Side-chain changes at the interface between a nanobody and a GIY-YIG protein

The target was a GIY-YIG domain-containing protein from Planctobacterium marinum.

Target sequence: MVAKTLMWFVYLLRVQQSQALYCGISNDLEARIASHRKGTGAKYLRNKPFELVWFMALEGRSLASKYEYQIKRLPKKEKERLVQNAPHPVHFDFSDQQ

Starting nanobody, numbered sequentially along the chain: QVQLQESGGGLEQPGGSLRLSCATSGVISSFNSIGWYRQAPGKQRELVATFLTEGITLYADFVEGRFTISRDNAKNTVYLQMNGLRPEDTAVYYCHAQRISPRRISVYDYWGQGTQVTVSS

Predicted structure:
């Protein structure tokens, strides 16, 4: 894992009941997801089971906000293509070498 | 071990064109994103263009339609066609790829060594 400056994340959550994709940004993705699960995050997500299905790490909030805006404007089928191309469920060791 | 190797940089005049190539040692479709960043002396590295997946691309605003990113999956190569070059495009251009695991909330970045693009003023 390569450490960079302050990393920001743009991410997609799948709301399980509706299958909707929720897009947000955060500089601490794990903490933000925990806040959403506890009901102290976005009001839309309260009491709605969801799963993190995609994200991208970016340098700085300004860039993350720009990507958030552009991703939110994608048609749902294009957002689904992002999710479908997420890494396979096969366990990766990203340090492996062939 | 993922290796990214850029080529195609050089010296150009304003209004000129260059095509950058990034050859990868890994399967290009296994990356969640792959594209180009640049860094001018004394500036922070900035996104130029990237694929988020095949068929979905993002460009920085400064590109203004002058650059086009493309890929050849069979050759494991990503390209940046740069037209209408300006002196402010002078920078080292880096190929960059990410792999992510949403389940583990983990990310791995891969960077090439860079190729210099110089546009005379």
């Amino acid at each position: 894992m390569v450490a960079k400056t302050l990393m920001w994340f743009v991410y997609l959550l799948r709301v399980q009941q509706s299958q909707a994709l929720y897009c947000g940004i955060s500089n601490d993705l794990e903490a933000r997801i925990a806040s959403h699960r506890k009901g102290t995050g976005a009001k839309y997500l309260r009491n709605k089971p969801f799963e993190l299905v995609w994200f991208m790490a970016l340098e700085g909030r300004s860039l993350a906000s720009k990507y958030e805006y552009q991703i939110k404007r994608l048609p749902k089928k294009e957002k689904e293509r992002l999710v479908q191309n997420a890494p396979h469920p096969v366990h990766f060791d990203f340090s492996d070498q062939q | 071990q993922v290796q990214l190797q850029e080529s195609g940089g050089g010296l150009e005049q304003p209004g000129g064109s260059l095509r950058l190539s990034c050859a990868t040692s890994g399967v290009i479709s296994s990356f969640n994103s792959i594209g180009w960043y640049r860094q001018a002396p004394g500036k922070q590295r900035e996104l130029v263009a990237t694929f988020l997946t095949e068929g979905i691309t993002l460009y920085a605003d400064f590109v203004e339609g002058r650059f086009t990113i493309s890929r050849d999956n069979a050759k494991n190569t990503v390209y940046l066609q740069m037209n209408g070059l300006r002196p402010e495009d002078t920078a080292v251009y880096y190929c960059h790829a990410q792999r992510i695991s949403p389940r583990r909330i983990s990310v791995y970045d891969y960077w090439g060594q860079g190729t210099q693009v110089t546009v005379s003023s």

None of these binders was made or assayed, and every structure and outcome was computed.

The first round introduced Q98→L + D109→Y into CDR3, and predicted affinity decreased sharply. Binder Q98 had rested against target A57 and hydrogen-bonded to its backbone, whereas D109 had no steady partner. The variant could not be placed reliably on the target. Leucine lacks the amide needed for that bond, a plausible cause, although the two changes were not separated.

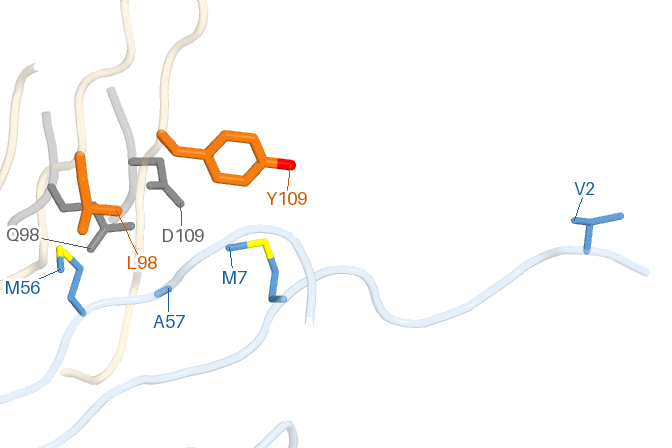
Q98→L + D109→Y near target V2, M7, M56 and A57, with old side chains in gray, new ones in orange and target residues in blue. Dashes in these pictures mark polar contacts in a single prediction; a bond that most other predictions lack is treated as absent in the text.

In round 2, S101→N in CDR3 was predicted to be neutral. Serine and asparagine alike only grazed target F55, and the starting design remained the baseline.

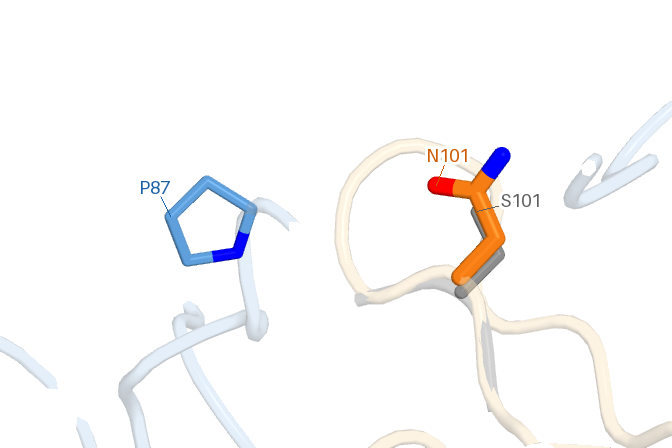
S101→N, shown with target P87.

Round 3 tried Q98→M + R99→F, giving a far poorer predicted binder with no dependable binding geometry. Binder R99 had only brushed target F94, while methionine, like leucine, could not replace the bond from Q98 to the target A57 backbone. Suspicion again fell on the loss of glutamine, though it had not been changed alone.

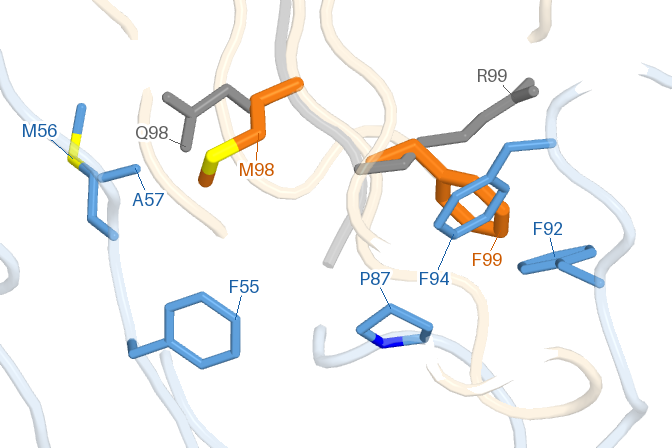
Q98→M + R99→F overlaid on the baseline pose, near target F55, A57, F92 and F94.

The CDR2 changes of round 4, I56→S + L58→N, were predicted to be strongly deleterious. Binder I56 had lain against target E78 and L82, and binder L58 against target Y67 and Q70. No convincing complex emerged once both were polar. Loss of nonpolar cover over these helices was a likely reason, but this round could not apportion the blame.

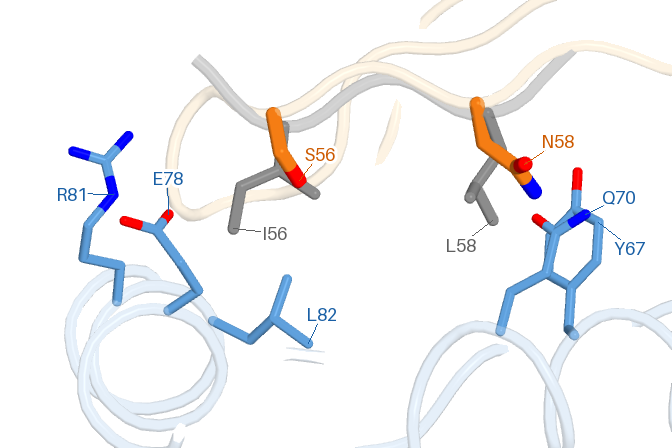
I56→S + L58→N overlaid on the baseline pose, with target Y67, Q70, E78 and L82.

With I56→Y + Y108→V in round 5, predicted affinity hardly moved. The new tyrosine met target L74 instead of E78 and L82, and the valine gave up the contact with target F94. The nanobody shifted, bringing its N32 against target A86 and breaking the hydrogen bond from its T53 to target N85. Gains and losses apparently balanced, and the baseline stood.

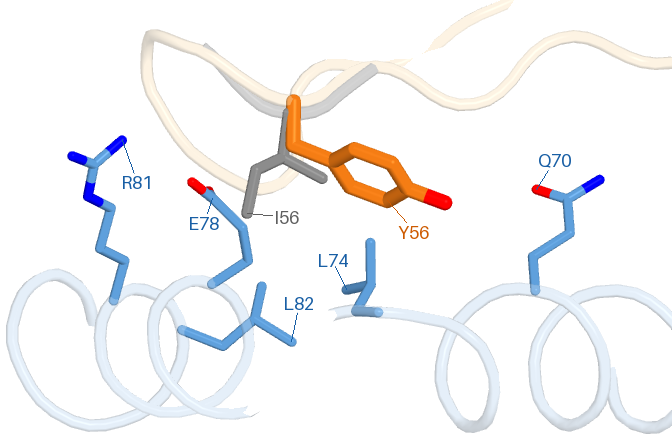
I56→Y among target L74, E78, R81 and L82.

Round 6 combined Y59→K + V107→K, and the modelled interaction got weaker. Binder position 59, previously marginal, gained a backbone hydrogen bond with target Q70, and K107 reached target M7 as well as A57. However, the binder moved, separating its R45 from target E59 and its P102 from target L52 and V53. The lost salt bridge and packing may have outweighed the additions.

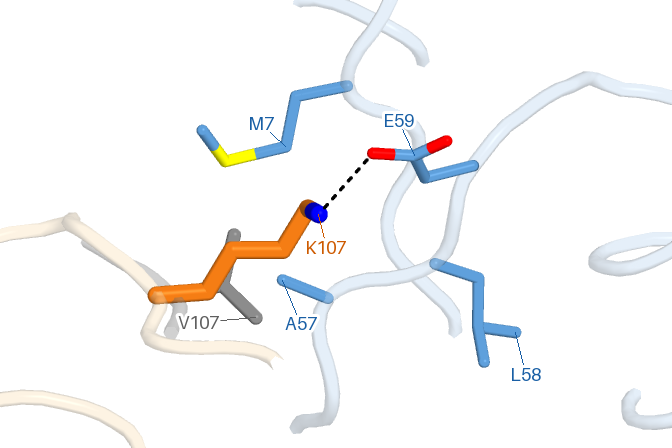
V107→K near target M7, A57 and E59, with the old binder superimposed on the new pose.

In round 7, G55→S + S101→N was predicted to be beneficial and became the baseline. Binder G55 had scarcely reached target R81, whereas the serine hydrogen-bonded to target E78. Binder N101 settled against target P89, and the bond from T53 to target N85 disappeared. Since S101→N alone had been neutral, the gain probably depended on pairing a hydroxyl with the E78 carboxylate, perhaps with help from the asparagine.

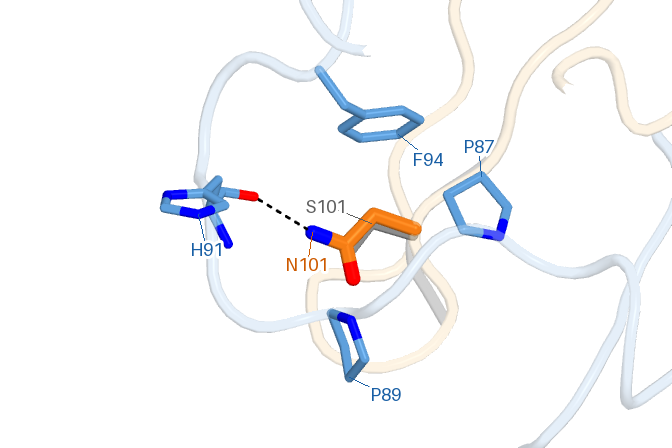
S101→N with target P87, P89, H91 and F94.

Round 8 introduced I100→G + S106→D, which was predicted to destabilize the complex severely. Binder I100 had leaned on target W54 and F55, but glycine only skimmed F55 and P87. Position 106 stayed at the fringe of target F55. New contacts from CDR1 and CDR2 did not compensate, perhaps because glycine uncovered the aromatic patch and loosened the loop, or because aspartate put a charge beside it.

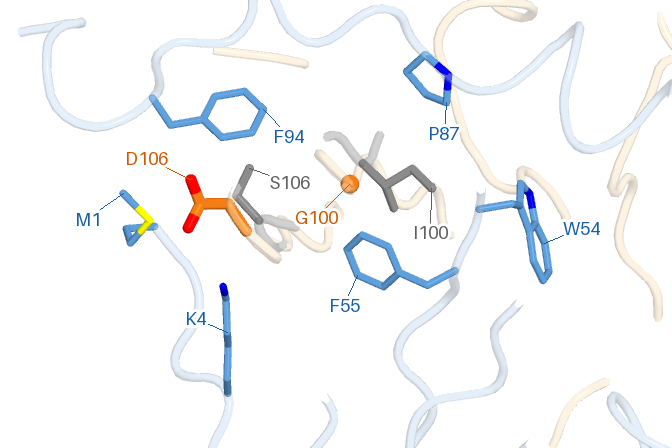
I100→G + S106→D near target W54, F55, P87 and F94.

The single change of round 9, I56→P, made the modelled interaction much weaker. Proline kept neither of the isoleucine's contacts with target E78 and L82, and as the binder shifted, its L52 also left target L82. The constrained proline backbone may have distorted CDR2.

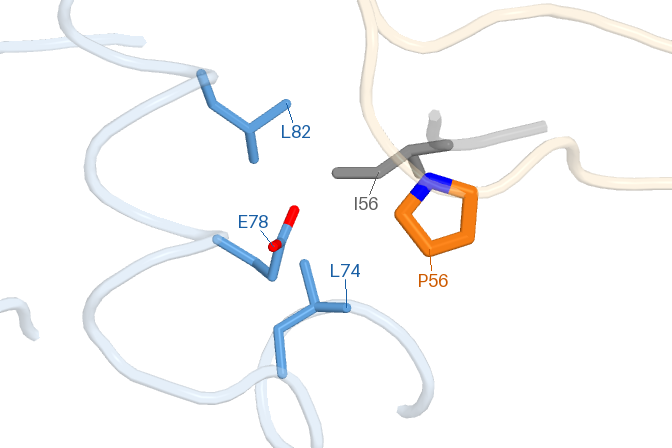
I56→P with target L74, E78 and L82.

In round 10, S33→T + P102→K gave a poorer predicted binder. Threonine firmed up a slight contact with target M56, but lysine retained only V53 of the proline's target partners, L52 and V53. In the altered pose, binder I100 lost target W54, although I105 and V107 found additional aromatic neighbours. A flexible, charged residue may have suited this nonpolar strand less well than proline, but its effect was not isolated.

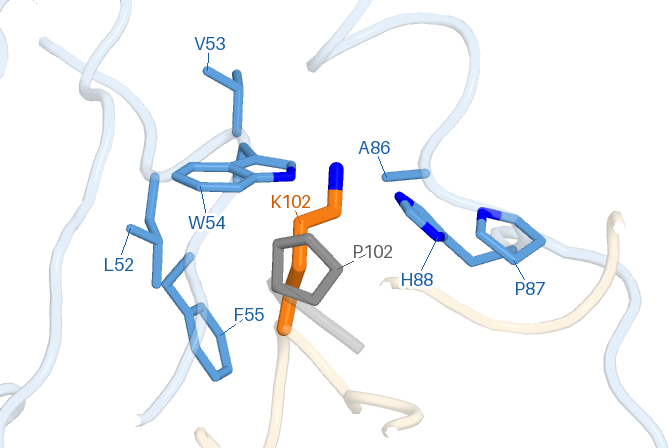
P102→K beside target L52, V53, W54 and F55.

Round 11 tested N32→R + R104→M, and predicted affinity decreased. Binder N32 had touched target P87, while the longer arginine reached W54 and M56 and bonded to the F55 backbone. Methionine lost a faint contact with target E30. The accompanying movement pulled binder I100 off target W54 and P102 off target L52 and V53, suggesting that the new contacts came at the expense of CDR3.

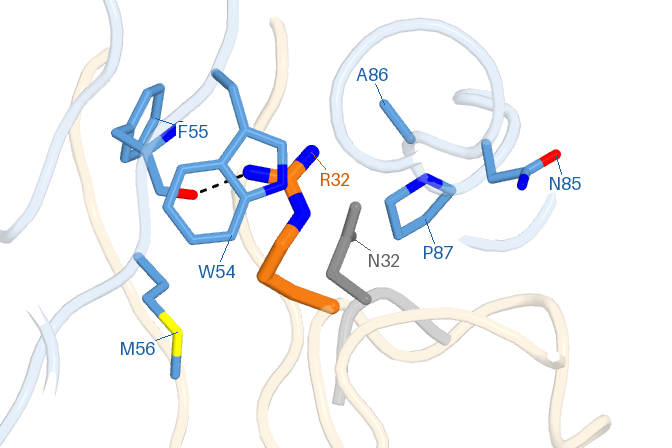
N32→R among target W54, F55, M56 and P87.

Round 12 tested S29→W + I56→S, and predicted affinity increased, so both were carried forward. Binder S56 exchanged the isoleucine's packing against target E78 and L82 for a hydrogen bond to E78. Position 29, previously free, made only glancing contact with target H88. Binder T50 and L52 also closed onto target Y67, though I100 lost target W54. A further hydroxyl beside the carboxylate seemed the likelier source of the gain. This also cast suspicion on L58→N in round 4, although that baseline had differed.

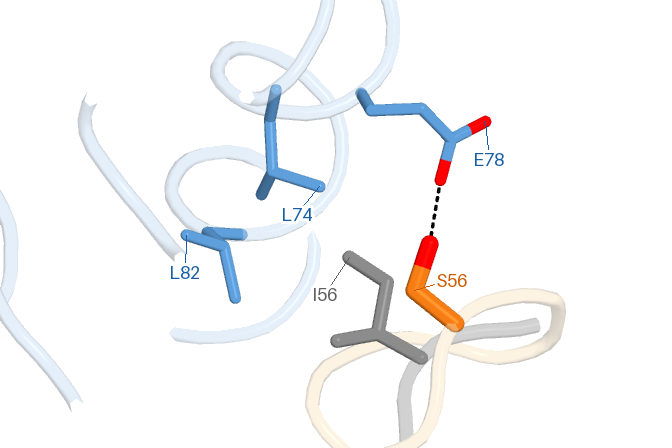
I56→S with target L74, E78 and L82.

In round 13, N32→D + Q98→I was predicted to be highly deleterious. Binder N32 and Q98 had been hydrogen-bonded to the target backbone at N85 and A57, respectively, and the variant had no well-defined placement. Neither new side chain would ordinarily donate a hydrogen bond, so either loss could have contributed.

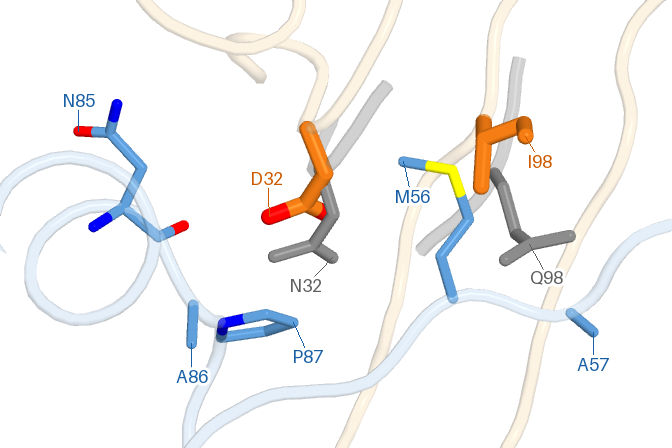
N32→D + Q98→I near target M56, A57, N85 and P87.

The changes of round 14, S30→F + R103→F, left the modelled interaction about as strong as before and were not retained. Binder position 30 lost target H88, while the previously unengaged position 103 met target P89 and F92. Binder R99 meanwhile lost F92, so contacts seemed merely to have been redistributed.

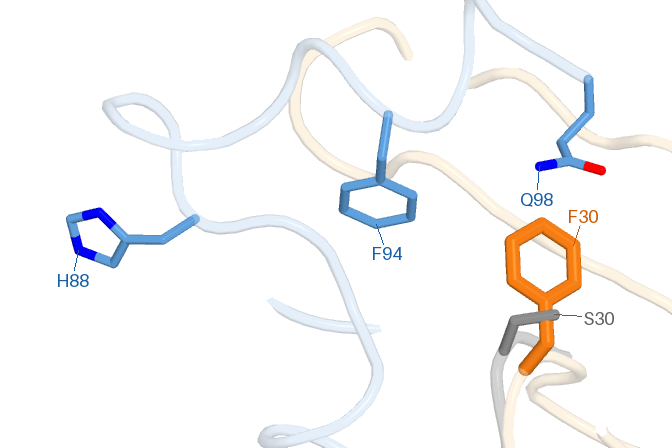
S30→F with H88, F94 and Q98 of the target.

Round 15 paired W29→S + Y108→G, a combination predicted to be neutral, and the baseline was kept. The light touch of binder W29 on target H88 vanished, and glycine preserved little of the tyrosine's contact with target F94. Unless their effects cancelled, neither aromatic side chain mattered much, which supported I56→S as the useful change in round 12.

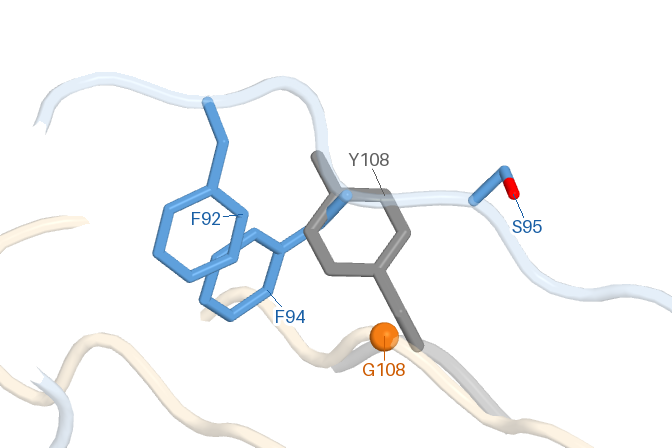
Y108→G beside target F92, F94 and S95.

With N32→D + L58→K in round 16, predicted affinity fell steeply. Binder L58 had been nestled against target K66, Y67 and Q70, and N32 bonded to the target N85 backbone. The variant's position was too uncertain to define new contacts. Lysine might have been repelled by target K66, but N32→D had also appeared in round 13 and could equally have been responsible.

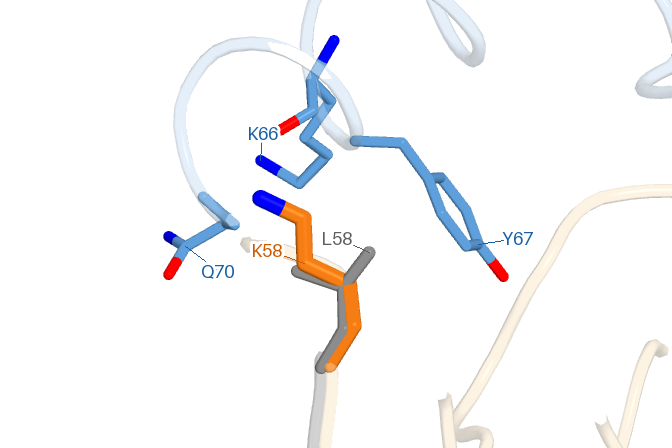
L58→K overlaid on the baseline pose, facing target K66, Y67 and Q70.

In round 17, T53→E produced a much poorer predicted binder. Threonine had hydrogen-bonded to target E78 and sat against R81 and L82. Glutamate kept L82 but bonded to target W54 and N85 instead. The binder shifted, losing the links from its R45 to target E59 and its S55 to target E78. A longer, negative side chain was probably ill suited to the neighbourhood of E78.

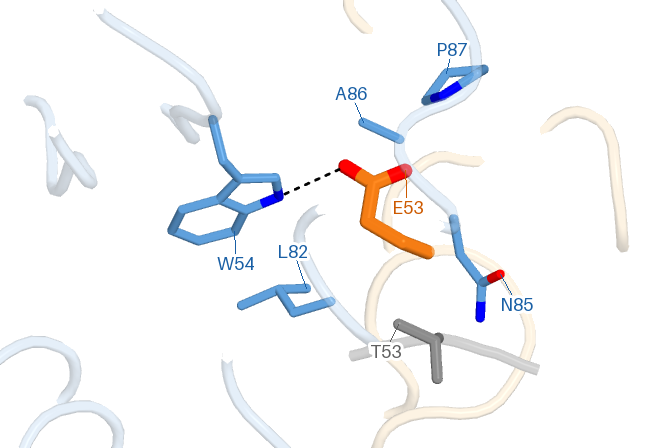
T53→E near target W54, L82 and N85, with the old binder superimposed on the new pose.

Round 18 introduced V107→F, which was predicted to stabilize the complex and was adopted. Phenylalanine kept the valine's contacts with target F55 and A57 and extended to M7 and F9, while binder I100 regained target W54. The ring appeared to fill a hydrophobic patch on the strands without displacing the binder.

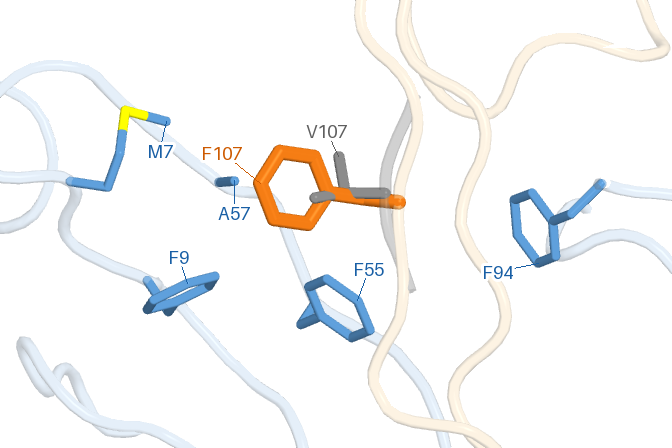
V107→F among target M7, F9, F55, A57 and F94.

The best design overall carried S29→W + G55→S + I56→S + S101→N + V107→F. It was a far better predicted binder than the starting nanobody, and its interface was modelled with confidence.

Final sequence: QVQLQESGGGLEQPGGSLRLSCATSGVIWSFNSIGWYRQAPGKQRELVATFLTESSTLYADFVEGRFTISRDNAKNTVYLQMNGLRPEDTAVYYCHAQRINPRRISFYDYWGQGTQVTVSS

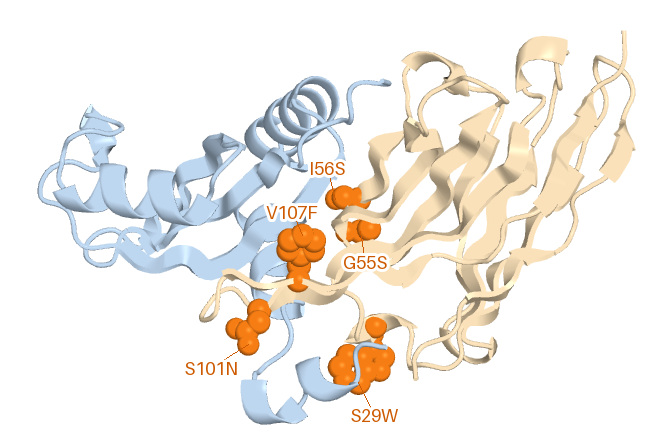
The whole final complex, with the target in pale blue, the binder in pale orange and side chains that differ from the start as orange spheres.

Taken together, the predictions favored small hydroxyl side chains at binder positions 53, 55 and 56, all hydrogen-bonded to target E78. Against the target's strands they favored nonpolar CDR3 residues: an aromatic ring at 107 over M7, F9, F55 and A57 and, less certainly, I100 on W54 and F55 and P102 on L52 and V53. Paired changes also argued for keeping the binder amides N32 and Q98, which bonded to the target backbone, and binder L58 against target Y67. The framework salt bridges from R45 to target E59 and from D61 to target K66 were present at both start and finish, although neither position was varied. Binder positions 29, 30, 103 and 108 appeared tolerant.

The predictions disfavored proline at binder position 56 and glutamate at 53 most directly, and also combinations that removed Q98, placed aspartate at 32 or reduced I100 to glycine. No variant that shifted the binder improved predicted affinity, even when it gained contacts. The favored changes matched the local chemistry while preserving the existing pose.